A glutamate stood on a helix of the target, its charged side chain facing the backbone of a nanobody loop. That target was the bacterial enamine deaminase RidA. Every structure and outcome here came from computation, and none was confirmed by experiment.

The target sequence was: MSNIIHKNPKTLFDPTPFAFAHATSTPDHGRYVFISGQSGGQDLKHSLSKDFRTQVQFALRNLETVLKEYDLKPDDVLKITVLIVDHNQEKLAIWTEEMHKTWKNNQFPASTLIPVPRLALNDMMVEVDAIAFMQE

The starting nanobody, numbered sequentially rather than by an antibody scheme, was: QVQLQESGGGSVQAGGSLRLSCVASGSISSIFSMDWYRQAPGKQRELVAGILVLGVTYYGDFVKGRFTISRDNAKNTVYLQMDSLKPEDTAVYYCAALTLSDDGRAYTYWGHGTQVTVSS

Predicted structure:
Amino acid sequence: MSNIIHKNPKTLFDPTPFAFAHATSTPDHGRYVFISGQSGGQDLKHSLSKDFRTQVQFALRNLETVLKEYDLKPDDVLKITVLIVDHNQEKLAIWTEEMHKTWKNNQFPASTLIPVPRLALNDMMVEVDAIAFMQE
Amino acid sequence: QVQLQESGGGSVQAGGSLRLSCVASGSISSIFSMDWYRQAPGKQRELVAGILVLGVTYYGDFVKGRFTISRDNAKNTVYLQMDSLKPEDTAVYYCAALTLSDDGRAYTYWGHGTQVTVSS
């Protein structure tokens, strides 16, 4: 069970359908883990699907792989930044559904989604970075 | 605009079951999620369950597997199957539709609510 505190003020709309929290905070002591943007790369050669949902699934899987190196889970993520090439409402729906599959308990990170014209490598469609917390 | 009509509420004994229905009409093609909320007297409204436009479901922590949300697209209807009901589940249950219009506007439409009463 994550020890991150989630705050969704009742005077703001409920962010749960959009798969984010208005704020997250930590207990008194622990270690922050700053995770570089994860692409939808499928393997060691950085193969990329032409399908947006598939790239999202691998980006979240790659995020989980990095978290596992610290014995952390998605529930330990405080904040993400999501970069989506040529963002639109269909991509928002796909992103949101994959987030719900990864954070099954509605304990979502704080989040900013940023539409971008291009990412670092050709054919990248999504990138997600994270700040996670490990309580000591 | 979206109009929502809940039905299926009522009184049951603890351990019993109820099935709530919510029929959506109007500009339903813009719906991003359909959700059930509940509000007991003197308490804040809280999320019970939701279903996203592409079919993924989610539940409030207190549900603990007792409720199941489902959707019938042909009837524009969302269901909440409530099993193993407890007196603490007594509340007015509201259907909500979160819409995203083509121009990026987000709105939440609410139904009028249906009462669920669970006796010990």

The glutamate, E97, shared its helix with L92, A93, I94, T96 and H100. Q89 lay toward one end, and a target loop carrying T16, P17 and F18 ran alongside. The binder laid CDR2 against the helix, set F32 of CDR1 between helix and loop, and reached the target's F18 and Q89 with CDR3. This nanobody was our current lead at the outset.

With Y58I/Y59H in CDR2, the first design was predicted to leave the current lead by far the better binder. The binder's Y58 had rested against target T16 and H100, while Y59 had made a backbone hydrogen bond with target N106. The mutant could not be placed reliably, so neither tyrosine could be singled out.

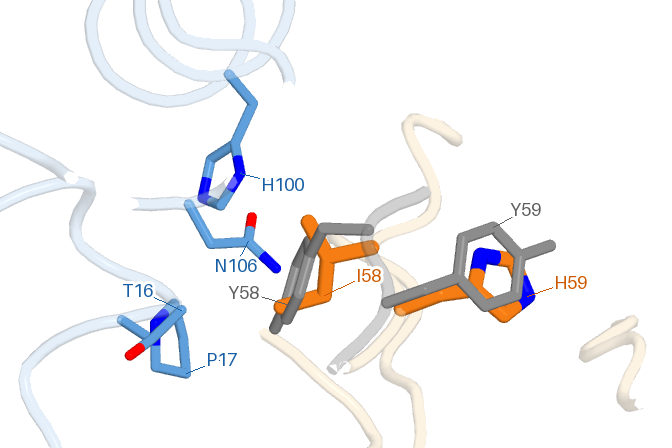
Y58I/Y59H near target T16, P17, H100 and N106, with old side chains gray, new ones orange and target residues blue. These views use one predicted model apiece and draw its polar contacts as dashes; the discussion ignores those that don't recur across predictions.

Given L54M/G55R, also in CDR2, the nanobody was expected to bind far worse. L54 had lain against target A93, I94 and E97, and both positions had made backbone hydrogen bonds with that glutamate. No trustworthy complex emerged. An arginine near a glutamate might look attractive, but replacing a flexible glycine may have distorted the turn.

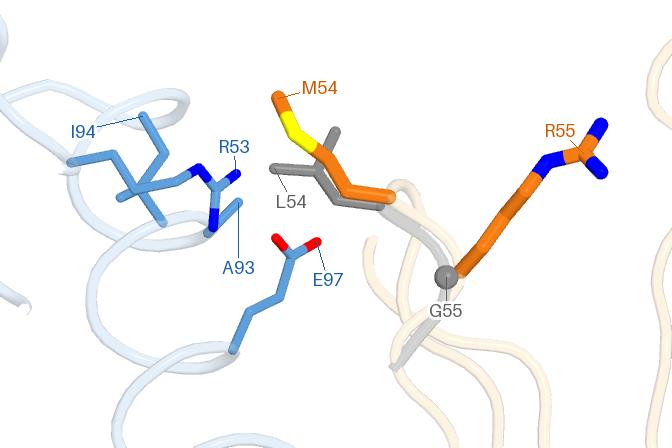
L54M/G55R near target R53, A93, I94 and E97.

The binder bearing G104L/A106L in CDR3 was predicted to engage RidA more tightly than the current lead. Glycine had only grazed target Q89, and alanine had lacked a steady partner. Now L104 lay against target H87 and Q89, and L106 took over from the binder's L100 on target F18. The backbone hydrogen bond with Q89 passed from binder S101 to L100. The larger nonpolar side chains probably covered surface the small ones could not reach, and both were carried forward.

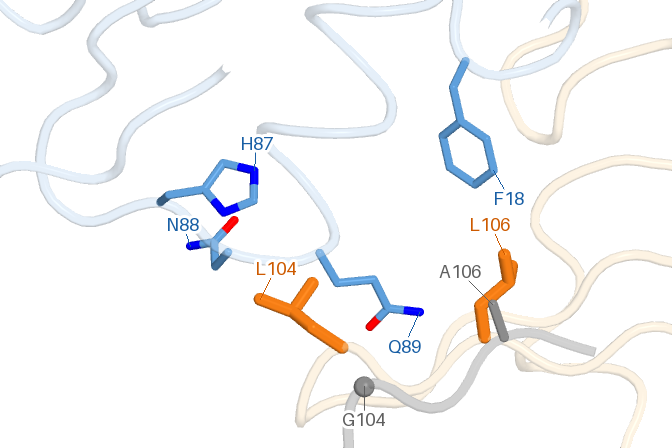
G104L/A106L near target F18, H87, N88 and Q89.

Once L52I/L106A went in, the current lead was computed to be much the stronger binder. In CDR2, L52 had touched target P17, T96, E97 and H100, whereas isoleucine kept only T96 and E97. The alanine in CDR3 let go of target F18. Both mutations thus gave up contact with the target's loop, and their costs could not be separated.

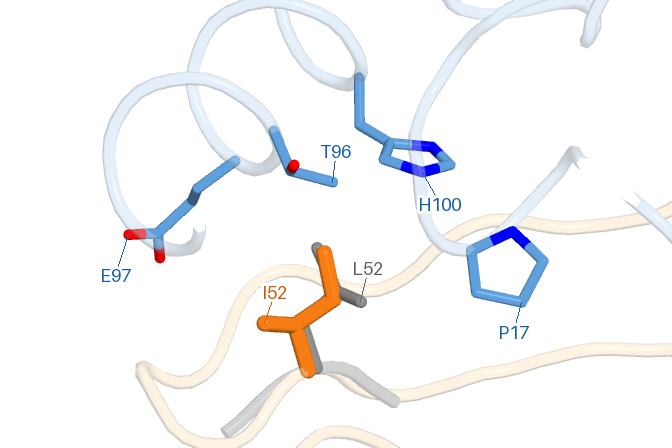
L52I near target P17, T96, E97 and H100.

Given L104I alone, the nanobody was expected to bind worse. Isoleucine lost leucine's hold on target H87 and Q89, and new contacts from binder L100 and L106 to target F18 and F13 did not compensate. The isomers are similarly hydrophobic, so shape was the likely cause: isoleucine branches right beside the backbone, leucine one carbon farther out.

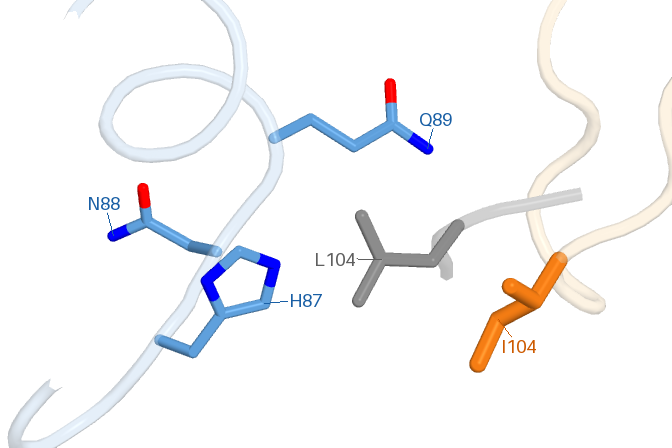
L104I near target H87, N88 and Q89.

The binder bearing L52V was modelled as engaging far less tightly than the current lead. Leucine had spanned the gap from target P17 to the helix, and with valine the complex had no dependable arrangement. A shorter side chain presumably could not bridge the two surfaces.

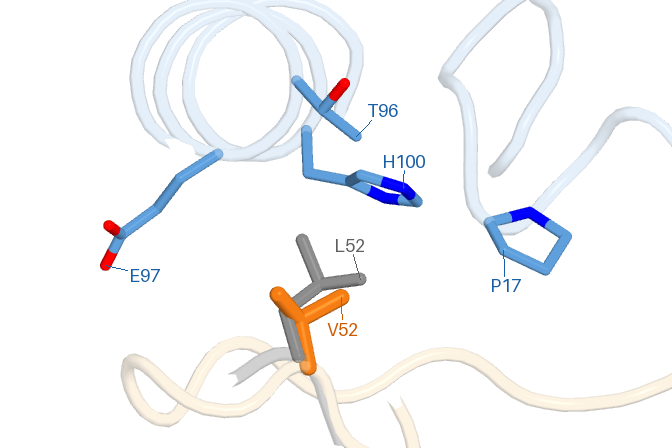
L52V near target P17, T96, E97 and H100.

With V56A in CDR2, the prediction was that the current lead would be outperformed. Valine had touched target E97, H100 and K101. Alanine gave up K101, kept the others and gained a backbone hydrogen bond with E97, while binder L52 drew away from that glutamate. Less bulk may have let the backbone settle against the helix. This design became the current lead.

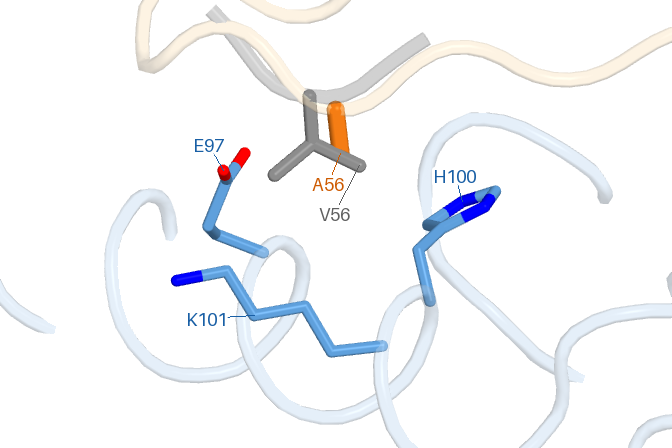
V56A near target E97, H100 and K101.

Given D35T/S101D, the nanobody was expected to bind better. Position 35 in CDR1 only brushed target P17, before and after, and position 101 in CDR3 likewise only brushed target Q89. Binder L104 added a contact with target N88, perhaps through a shift of its loop, but the mutated residues' own contacts did not explain the gain. Both mutations were kept.

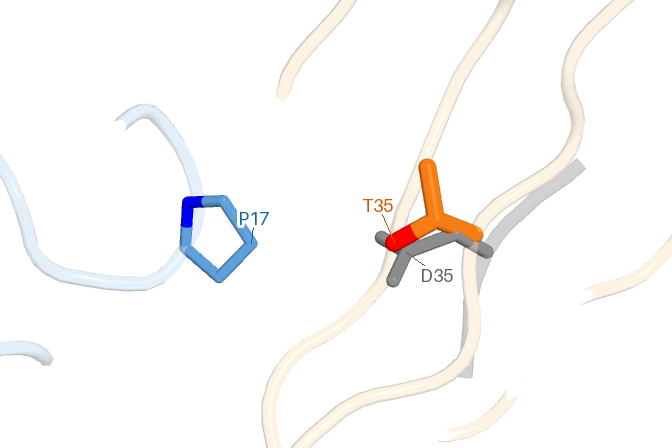
D35T near target P17.

The binder bearing L104V was predicted to hold RidA far less tightly than this current lead. Valine kept none of leucine's contacts with target H87, N88 and Q89. The binder's framework residues Y37, Q44 and L47 also lost their packing on target D14, K10 and T16, while CDR2 gained contacts with E97. Shortening one side chain appeared to have tilted the whole nanobody.

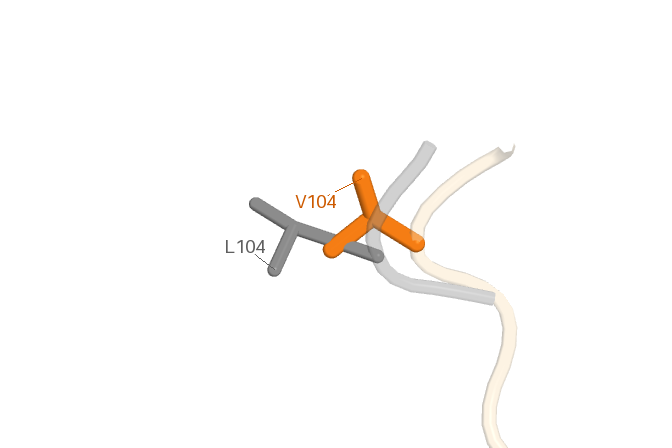
L104V, with the old binder laid onto the new pose.

When the reversion A56V was made, the current lead remained the better binder in the prediction. Valine again reached target K101, and binder L54 and G55 made backbone hydrogen bonds with E97. However, position 56 lost its own bond to E97, and binder F32 left target P17. Extra contacts were evidently no guarantee of a better fit.

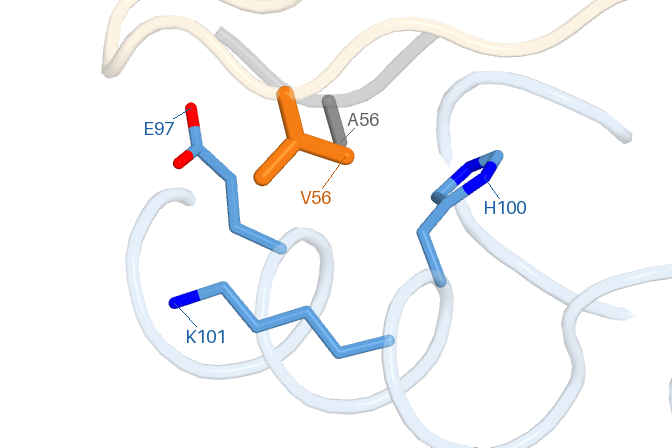
A56V near target E97, H100 and K101.

Given L52I/A56V, the nanobody was expected to bind worse. Isoleucine traded target H100 for E97, and valine again forfeited the backbone hydrogen bond with E97. Since A56V had been unfavorable by itself, this design said little about the isoleucine.

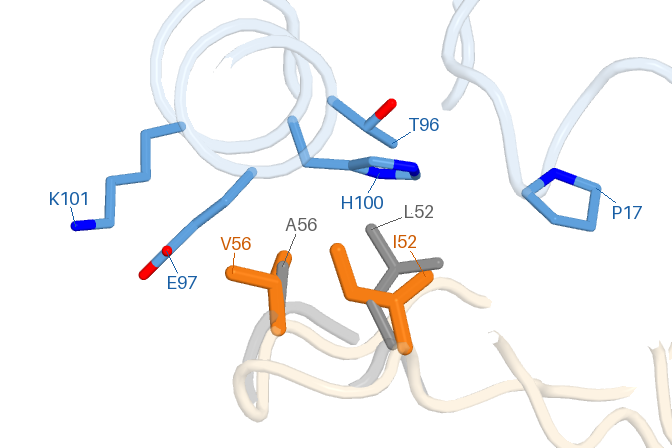
L52I/A56V near target P17, T96, E97, H100 and K101.

The binder bearing L52R/D102Y was computed to engage far more weakly than the current lead. Arginine retained leucine's packing partners and added a salt bridge with target E97, plus hydrogen bonds to T96 and the backbone of P17 and A93. Position 102 in CDR3 still only skimmed target Q89, and binder L104 lost target N88. Burying a charge may have cost more than those bonds repaid, although the tyrosine could also have been responsible.

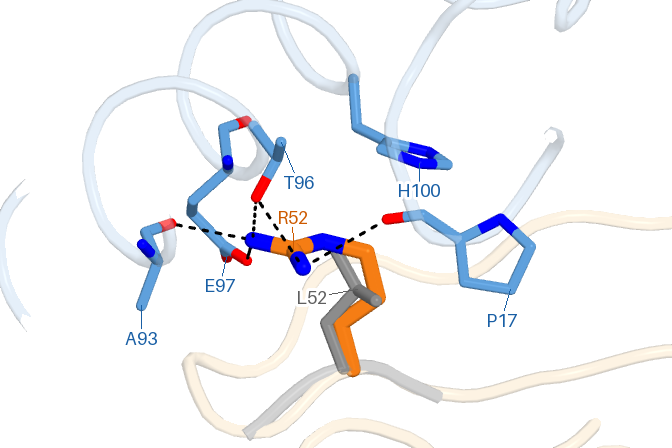
L52R near target P17, A93, T96, E97 and H100.

With L100G/D102T in CDR3, the current lead was predicted to stay far ahead. The binder's L100 had lain against target Q89 and L92 and made a backbone hydrogen bond with Q89. Glycine kept none of this, threonine lost the faint touch on Q89, and binder L104 slipped off target H87. Removing the leucine plausibly loosened the loop, though it was not tested alone.

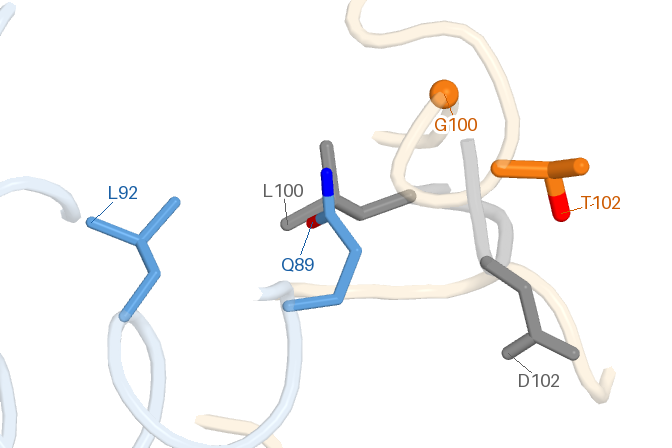
L100G/D102T near target Q89 and L92.

Given L52H/D101E, the nanobody was expected to bind worse. Histidine hydrogen-bonded to target T96, E97 and the backbone of A93, but abandoned P17 and H100. The binder's new glutamate, like the aspartate, hardly met target Q89. As with arginine, polar bonds seemed a poor substitute for leucine's fit, although a second mutation again clouded the comparison.

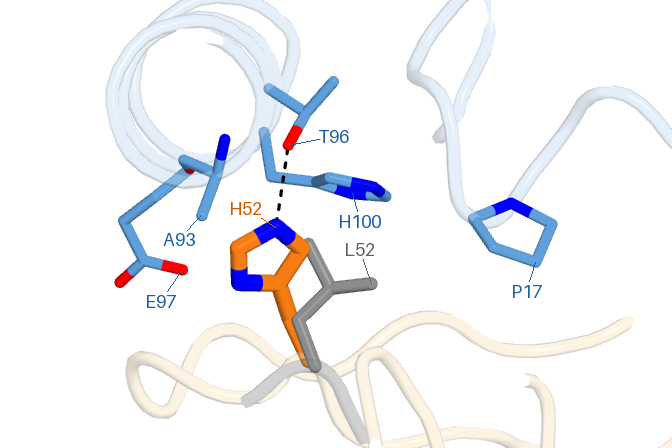
L52H near target P17, A93, T96, E97 and H100.

The binder bearing L104T was modelled as engaging far less tightly than the current lead. Threonine lost target H87, N88 and Q89, and framework packing on target D14 and T16 went too. Like isoleucine and valine, threonine branches beside the backbone, which strengthened the case that this position depended on leucine's reach and shape.

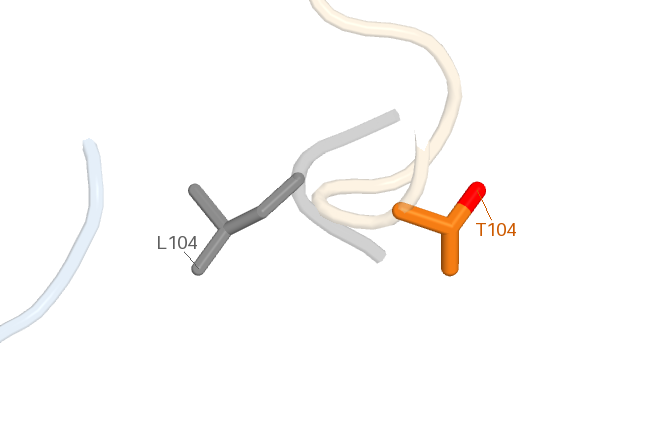
L104T, with the old binder superimposed on the new pose.

Once A56V/Y58L went in, the current lead was computed to be the better binder by a wide margin. Position 56 again lost its hydrogen bond with target E97. Tyrosine had covered target T16, P17 and H100, while leucine reached only H100. The drop exceeded that for A56V alone, suggesting that the broad aromatic ring mattered.

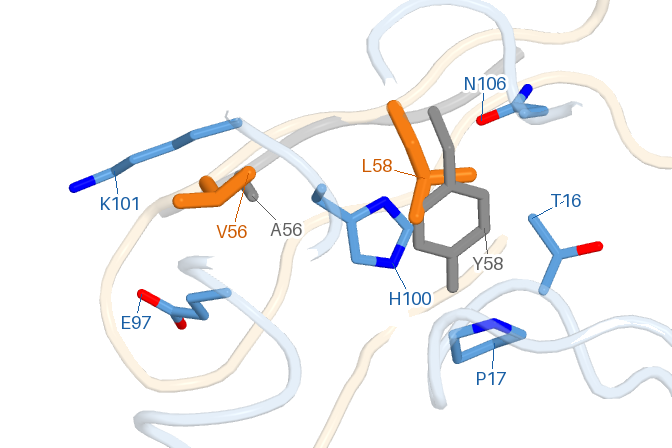
A56V/Y58L near target T16, P17, E97, H100, K101 and N106.

Given L54D/D101S, the nanobody was expected to bind far worse, and no reliable placement was found. The aspartate replaced a leucine that had rested on target A93, I94 and E97, so it would probably have faced nonpolar surface and a like charge. Reverting binder position 101 may have contributed too.

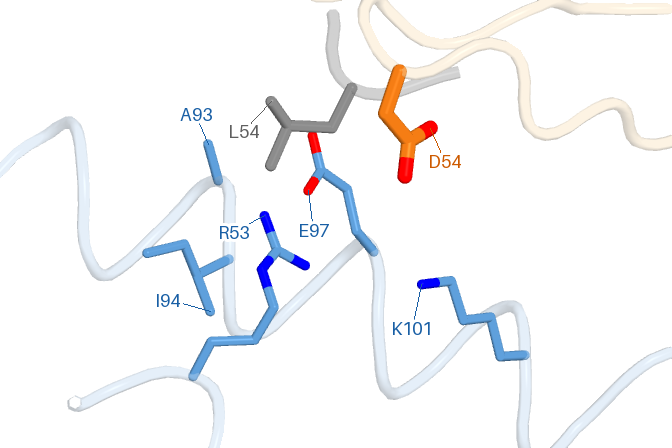
L54D near target R53, A93, I94, E97 and K101.

The binder bearing F32W in CDR1 was predicted to engage less tightly than the current lead. Tryptophan kept target F18, L92, A93 and T96, and exchanged packing on P17 for a hydrogen bond to its backbone. Around it, binder L52, L98 and L100 lost target T96, F18 and L92, respectively. The larger ring may have crowded its neighbors away.

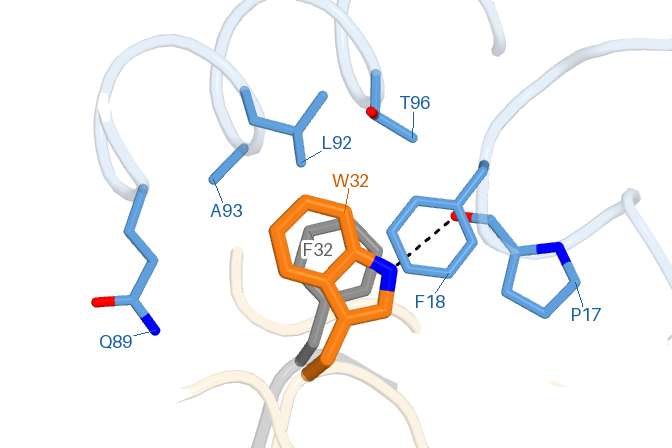
F32W near target P17, F18, Q89, L92, A93 and T96.

The best design overall therefore carried D35T/V56A/S101D/G104L/A106L. It was predicted to bind far better than the starting nanobody, with a confidently modelled interface.

Its sequence was: QVQLQESGGGSVQAGGSLRLSCVASGSISSIFSMTWYRQAPGKQRELVAGILVLGATYYGDFVKGRFTISRDNAKNTVYLQMDSLKPEDTAVYYCAALTLDDDLRLYTYWGHGTQVTVSS

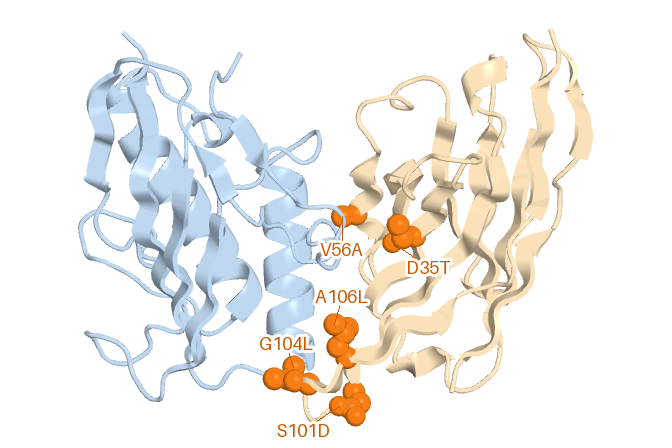
The whole final complex, with the target pale blue, the binder pale orange and side chains that differ from the start as orange spheres.

So what did RidA want from a binder? The predictions favored nonpolar and aromatic side chains joining the target's P17 and F18 loop to its helix: phenylalanine at binder position 32, leucine at 52 and tyrosine at 58. Beside target E97, they favored leucine at 54 and a small alanine at 56, with the glutamate met by a backbone hydrogen bond. In CDR3 they favored leucines, most clearly at 104 against target H87, N88 and Q89. Support for binder L100, L106, T35 and D101 came only from paired mutations, and L98 and the framework contacts were never varied.

The predictions argued against side chains branched beside the backbone at 52 and 104, and against extra bulk at 32 and 56. Less certainly, they disfavored polar or charged replacements at 52, 54 and 55. On this surface, a side chain of fitting shape generally fared better than one that merely offered more hydrogen bonds.